A tryptophan, with its broad two-ring side chain, sits on a strand at the site explored here. It belongs to the target, a bacterial protein of the nuclear transport factor 2 family.

Target sequence: MNKENLVPRVIQYFQKIDAGDSSYLDLFSEDVDFYFPKFGQAKGKSALVEFGNRIGSSLSSIWHDIEGFQITTSGNKVIVEGQEGGVMSDGTPWPDNKLSTGRFCSVFEFNEELISRMYVYVDPDFPSRDLERIAVLAEEK

The binder is a helical miniprotein of 67 residues, which starts without a reliably modelled position on the target.

Starting sequence: SEVEKLQERFREAQREYARLRQELKSADGDEREELEEQIARVYRLIGRLMRELEQAEEEERARRRRQ

Co-folded model of the target and the binder:
Amino acid sequence: MNKENLVPRVIQYFQKIDAGDSSYLDLFSEDVDFYFPKFGQAKGKSALVEFGNRIGSSLSSIWHDIEGFQITTSGNKVIVEGQEGGVMSDGTPWPDNKLSTGRFCSVFEFNEELISRMYVYVDPDFPSRDLERIAVLAEEK
Amino acid sequence: SEVEKLQERFREAQREYARLRQELKSADGDEREELEEQIARVYRLIGRLMRELEQAEEEERARRRRQ
Repeated sequence: MNKENLVPRVIQYFQKIDAGDSSYLDLFSEDVDFYFPKFGQAKGKSALVEFGNRIGSSLSSIWHDIEGFQITTSGNKVIVEGQEGGVMSDGTPWPDNKLSTGRFCSVFEFNEELISRMYVYVDPDFPSRDLERIAVLAEEK
Repeated sequence: SEVEKLQERFREAQREYARLRQELKSADGDEREELEEQIARVYRLIGRLMRELEQAEEEERARRRRQ
């Protein structure tokens, strides 16, 4: 229970994701509890593999602004607020910093030194193509 | 505008990062080391441009509010 090691492990997760390094799976417990919007909640490393395959098919690259993270710790939890972006498989880069900002929040929980829960709170419409909803807000003159 | 110029640089950096990552998959030896250095620089550039874009957007909104 060395809680000083939890933040470095979370940082490793994002580094491995951005590098396309599949060994990120080694950071998780076998029964990890995972949530991502639209994908839903699921358990086990097989859920992470499934998620990675689905997201990977839609993205050419992904990155996280790790130096800009705001990190909060509480007990066995690490909460990350930050920004991310990438290039979609069709070549579209996101965010555009008008309709989409890449803002996200991820909450990690640890059992010993392994991630036992990772819940991601992000707009899954990365390039913000839901213009009807956003246009209502932006049309205020 | 400043925002438009920054967005162009940001998009270019993101595409360059994606390209370099693709090249790294088949690189070895000195070529791999050189690519890793380039990737690290572009990775840092992306983060810097993101933060500059946020500031430029806020400055533009502030100007509009004063008009």

All structures and binding outcomes described here come from computation, and none has been measured.

## Trial 1: Leucine at 10

What does F10->L do on the binder's first helix? It is predicted to be damaging. An aromatic ring gives way to a smaller, branched side chain, but neither design docks convincingly, so no contacts explain the result.

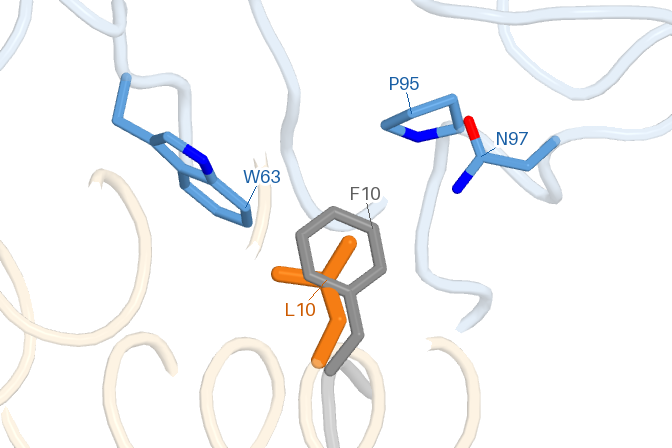
F10->L near target W63, P95 and N97, with the old side chain gray, the new one orange and target residues blue. These views use one predicted model apiece and draw its polar contacts as dashes; the text follows the consensus of the predictions, so the two can differ.

## Trial 2: Positions 14, 50 and 54

How do Q14->Y on the first helix and M50->L and E54->Q on the second fare? They are inferior to the start by the score. The set adds a ring and removes a negative charge, and the binder's placement stays uncertain.

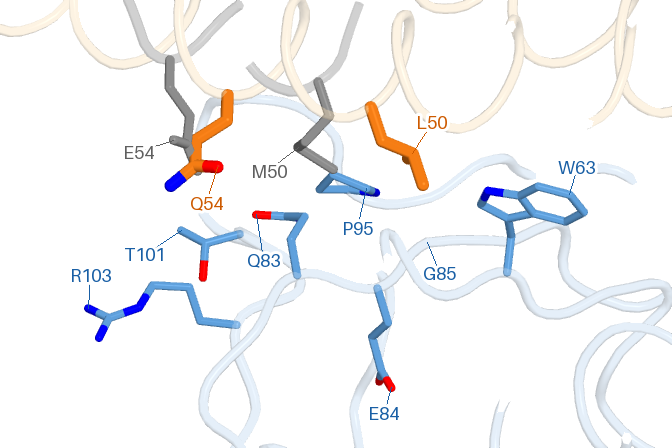
M50->L and E54->Q near target W63, Q83 and R103.

## Trial 3: Conservative swaps

What about the chemically modest F10->Y, R11->K and I46->M? Together they are computed to be unfavorable. Each keeps its side chain's general character, and again there is no dependable complex to interpret.

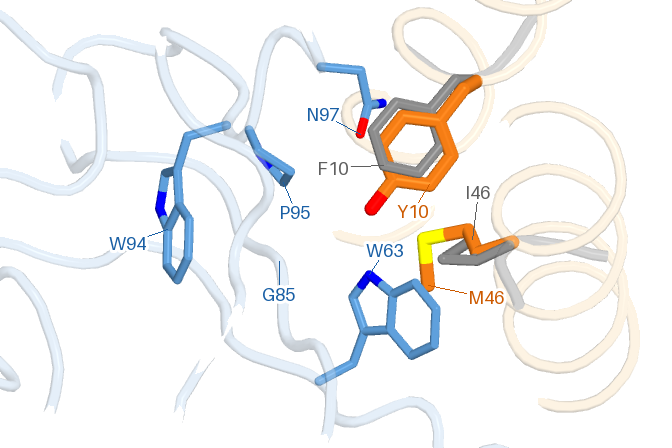
F10->Y and I46->M beside target W63, P95 and N97.

## Trial 4: Hydrophobic bulk

Do R11->L, Q14->W and M50->Y help? This variant is expected to be a weaker binder than the start. Large hydrophobic groups can anchor an interface, but these produce no clear binding mode.

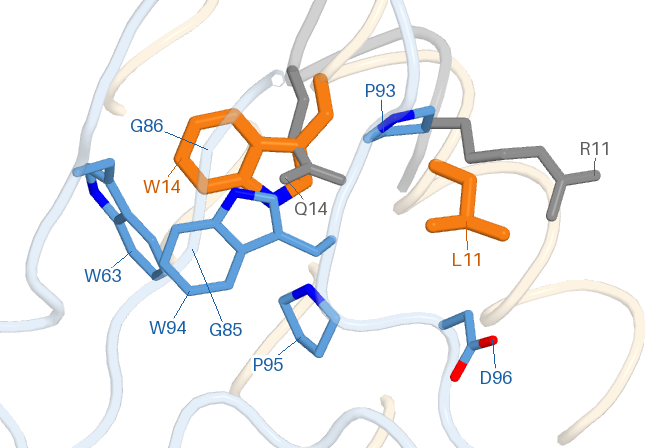
Q14->W and R11->L with target W63, P93 and P95.

## Trial 5: Histidine at 14

How does Q14->H do alone? By the score it is inferior, for reasons the uncertain docking leaves open. The starting design remains the running best.

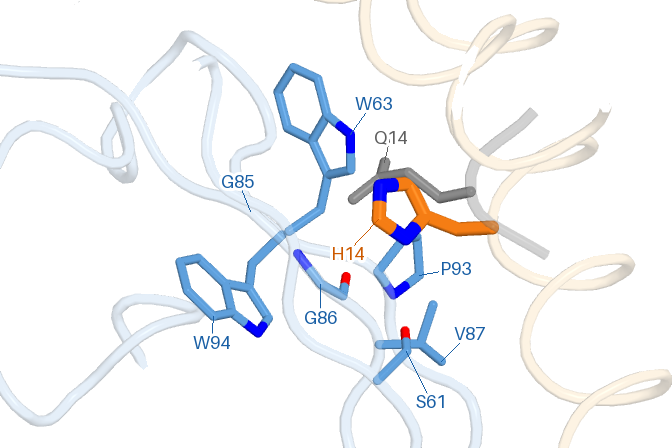
Q14->H near target W63, G86 and P93.

## Trial 6: Positions 7, 43 and 54

What follows from Q7->R, Y43->H and E54->N? The combination is predicted to be advantageous and becomes the running best.

The binder now takes up a defined position. On its first helix, R7 hydrogen bonds to the backbone of target loop residues D96 and N97 and rests against K98. On its second, H43 bonds to the target's D18 and H64 backbone, while N54 bonds to the target's Q83 and N97. Hydrogen bonds are directional, so these may help fix the orientation, though no single edit can take the credit.

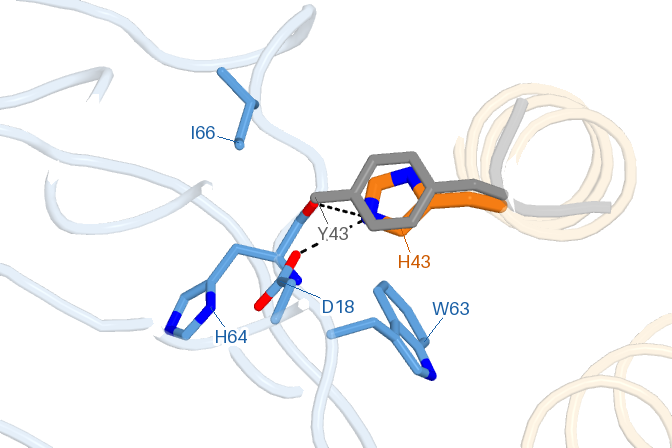
Y43->H among target D18, W63 and H64.

## Trial 7: Valine at 10

Can F10->V serve in this interface? A weaker binder is expected. Phenylalanine lies against the target's W63 and P95, whereas valine only grazes its N97, probably being too short to fill the space. Binder R7 and H43 gain some packing, but Q14 and N54 lose hydrogen bonds to the target loop.

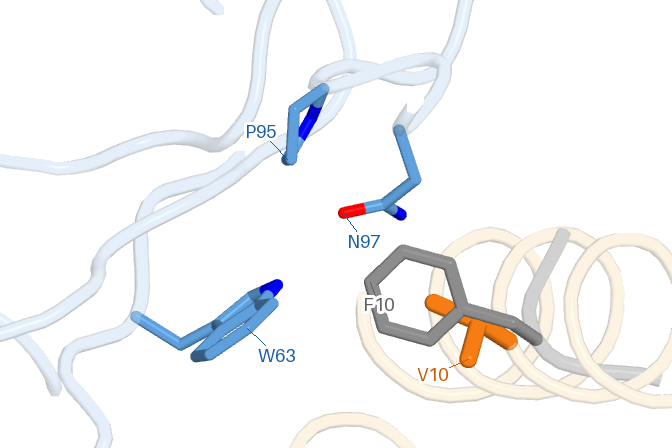
F10->V with target W63, P95 and N97.

## Trial 8: Leucine at 15

What does R15->L bring to the first helix? It is far superior by the score and is carried forward.

Arginine touches the target's P93, while leucine contacts both P93 and V87. These nonpolar strand residues plausibly suit a compact hydrocarbon better than a long, charged chain. The gain comes even though binder N54 loses its bond to target N97, and binder R64 its salt bridge to target E139.

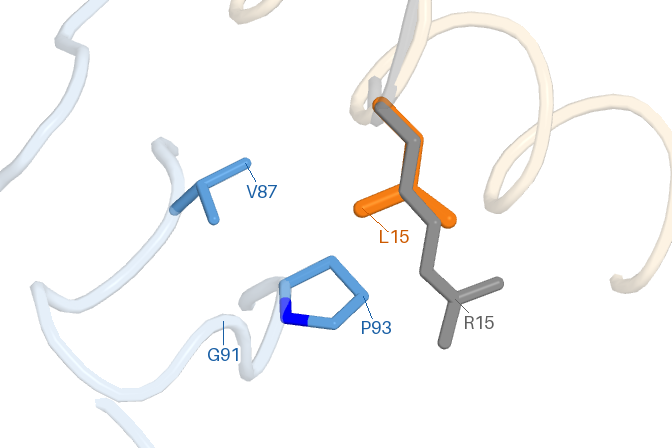
R15->L beside target V87, G91 and P93.

## Trial 9: Positions 18, 21 and 54

How do A18->L, R21->D and N54->T combine? They are computed to be strongly unfavorable. Binder R21 touches target A19 and bonds to its backbone, but the shorter aspartate finds no lasting partner. Leucine adds target S60 to the existing V87 contact, and threonine keeps the bond to target Q83. Losing the arginine or crowding position 18 could each be responsible.

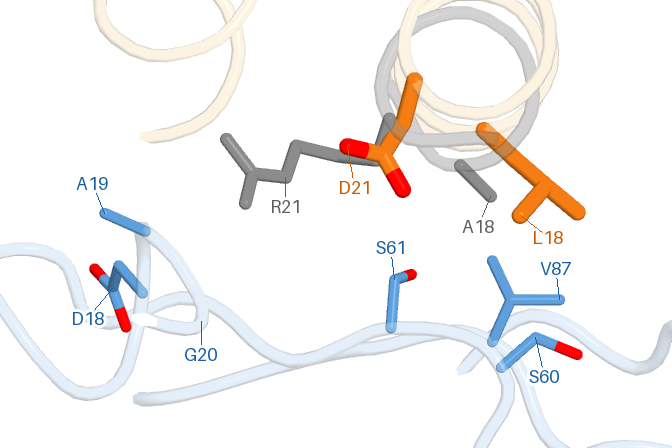
A18->L and R21->D near target A19, S60 and V87.

## Trial 10: Charge reversal at 7

With a target lysine nearby, what does R7->E do? The edit is predicted to be damaging. Glutamate forms a salt bridge with target K98, but arginine's bond to the target's N97 backbone disappears. Glutamate cannot donate such a bond, and the new charge pair apparently does not compensate.

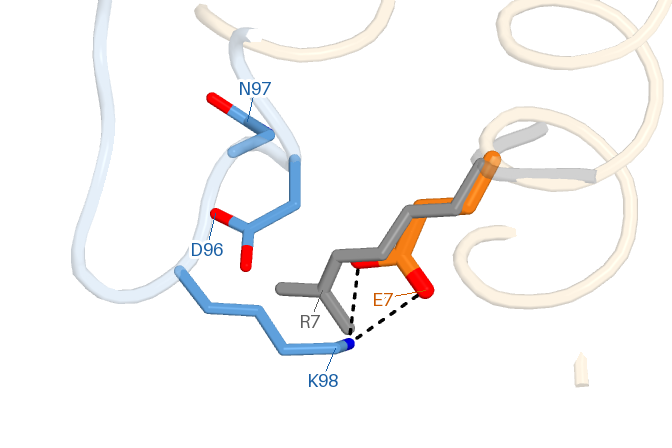
R7->E alongside target D96, N97 and K98.

## Trial 11: Glutamine at 7

And R7->Q, which restores the starting residue? It is inferior to the running best by the score. Glutamine merely brushes the target loop from D96 to K98, and binder Q14 loses contact with target W63. This reversal isolates a contribution from R7, probably through its reach.

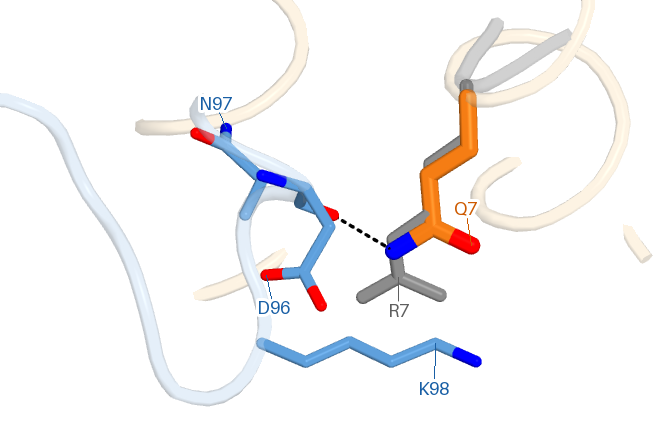
R7->Q alongside target D96, N97 and K98.

## Trial 12: Positions 7, 10 and 11

What happens with R7->M, F10->N and R11->Y? The design is expected to be a much weaker binder. The original residues engage target P93, P95, N97 and K98, as well as W63. With all three replaced, the binder can no longer be placed reliably, suggesting that this stretch helps hold it in position.

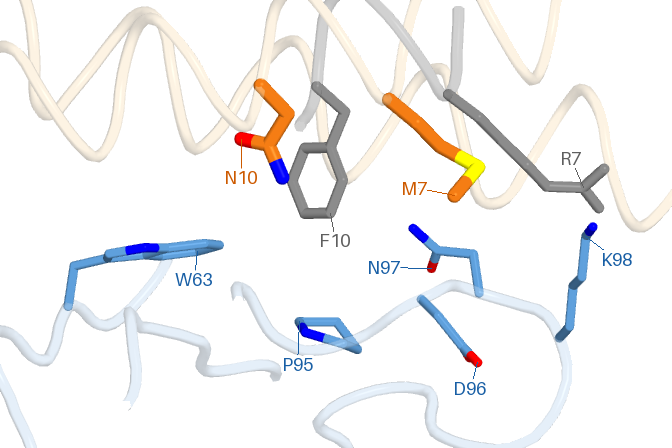
R7->M and F10->N near target W63, P95 and K98.

## Trial 13: Leucine at 10 in a new setting

How does F10->L fare now that the binder is docked? It is again computed to be unfavorable. Leucine loses target W63 and only skims P95, although binder Q14 and N54 pick up hydrogen bonds. Hydrophobic character alone seems insufficient here.

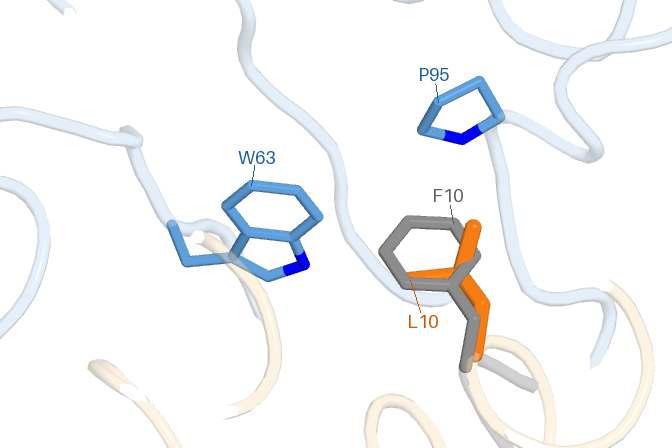
F10->L beside target W63 and P95.

## Trial 14: Tryptophan at 10

What about a larger ring, through F10->W? The result is inferior by the score. Tryptophan keeps target W63 and P95 and adds D96, and binder R7 and N54 gain hydrogen bonds. However, binder L15 leaves target P93, Y17 leaves target W63, and H43 loses its bond to target H64. Accommodating the ring may disturb the rest of the interface.

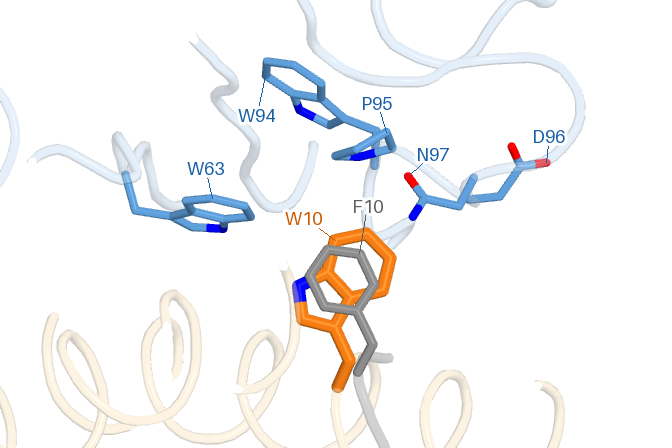
F10->W with target W63, P95 and D96.

## Trial 15: Positions 11, 18 and 46

Where do R11->F, A18->L and I46->V lead? They are predicted to be severely damaging, which the contacts do not readily explain. Phenylalanine adds target P95 and D96, leucine adds target S60 and S61, and valine still meets target W63. A18->L also appears in the large setback of trial 9, making it a suspect, but it is never tested alone.

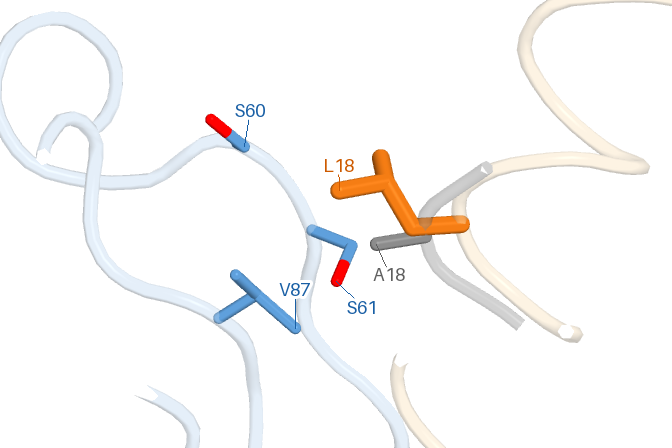
A18->L near target S60, S61 and V87.

## Trial 16: Tryptophan at 47

What does G47->W do on the second helix? A far weaker binder is expected. Glycine hardly meets target D65, whereas tryptophan lies against D65 and E67 and bonds to the target's H64 backbone. Meanwhile, binder Y17 and H43 both lose their bonds to target D18. The bulky ring may sit poorly on this acidic patch and displace its neighbors.

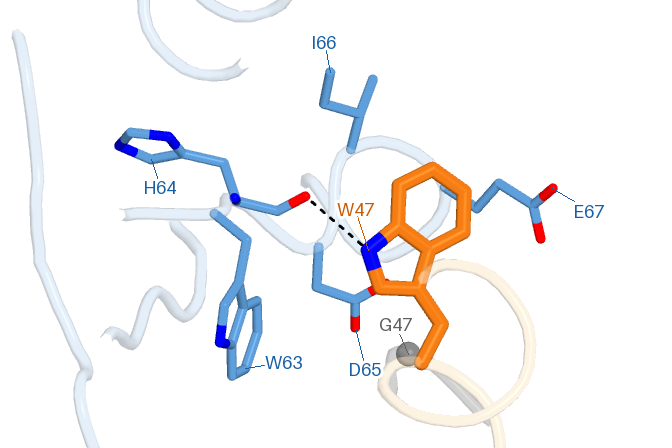
G47->W beside target H64, D65 and E67.

## Trial 17: The hydroxyl at 17

Does removing a hydroxyl with Y17->F matter? The edit is predicted to be tolerated, with essentially no change, and the running best keeps tyrosine. The ring still contacts target S61 and W63, so the lost bond to the target's D18 backbone appears to contribute little.

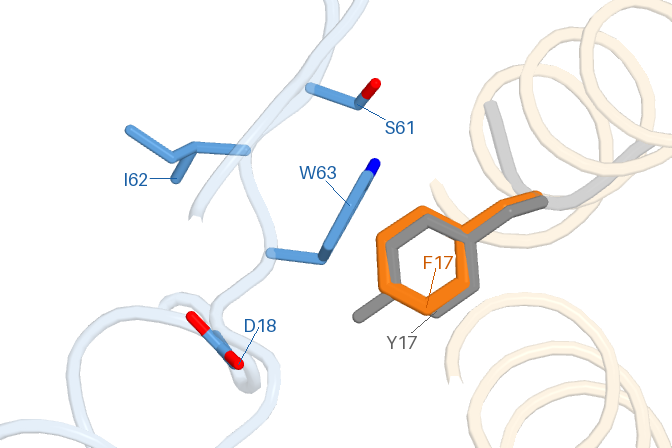
Y17->F with target D18, S61 and W63.

## Trial 18: Methionine at 14

How does Q14->M compare? It is computed to be favorable and joins the running best.

Methionine gives up glutamine's bond to the target's P95 backbone, keeps contact with W63 and P93, and adds G85 and G86. Glycines leave room above a strand, which a flexible, nonpolar chain may fill well. Binder H43 also gains hydrogen bonds to target W63, while binder F10 loses contact with that residue.

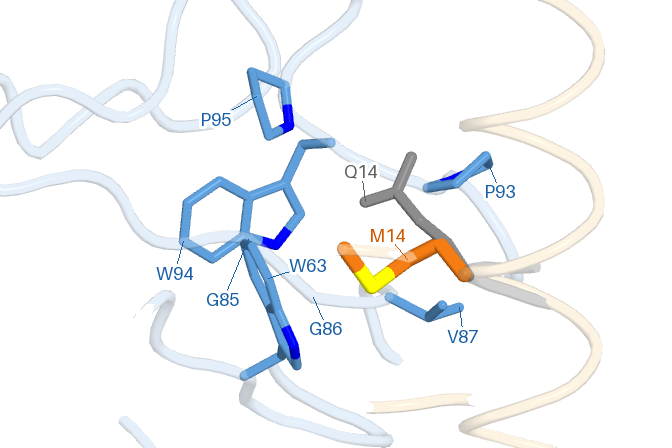
Q14->M among target W63, G85, G86 and P93.

## Trial 19: Positions 10, 17 and 46

What comes of F10->S, Y17->A and I46->Q? This set is inferior by the score and is not kept. Serine trades packing against target P95 for a bond to N97, alanine loses target W63, and glutamine retains it. Binder M14 also shifts from target W63, G85 and G86 toward W94 and P95, hinting that the surrounding side chains help seat it.

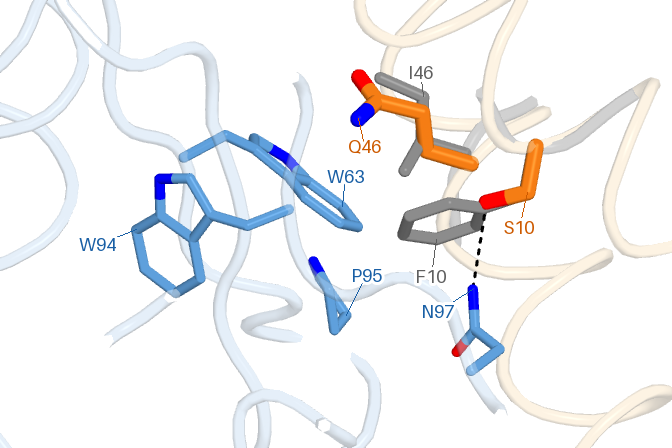
F10->S and I46->Q near target W63, P95 and N97.

## What this target wants

The best design overall comes from trial 18 and carries Q7->R, Q14->M, R15->L, Y43->H and E54->N. It is far superior to the start by the score, with a confidently modelled interface.

Final sequence: SEVEKLRERFREAMLEYARLRQELKSADGDEREELEEQIARVHRLIGRLMRELNQAEEEERARRRRQ

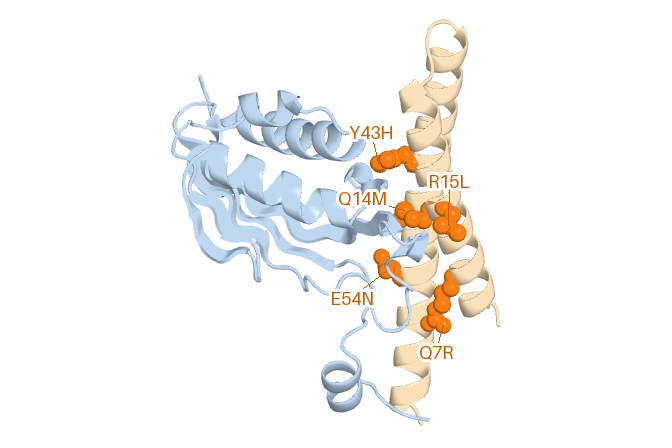
The whole final complex, with the target pale blue, the binder pale orange and side chains that differ from the start as orange spheres.

The predictions favor nonpolar cover for the target's W63 and the nearby V87, P93 and P95. Binder M14, Y17, I46 and M50 gather around the tryptophan. Single edits support leucine at binder position 15, methionine at 14 and phenylalanine at 10, while either tyrosine or phenylalanine serves at 17.

Around that core, they favor polar side chains that reach specific partners, most clearly binder R7 at the target's N97 backbone. Binder H43 bonds to target D18, W63 and H64, N54 to target Q83, and R21 to the target's D18 and A19 backbone, though none of these is tested alone.

The predictions argue against glutamate or glutamine at binder position 7, smaller aliphatic residues or tryptophan at 10, tryptophan at 47 and, less certainly, leucine at 18. Extra bulk can add local contacts and still lower predicted binding, so each edit is best judged across the whole interface.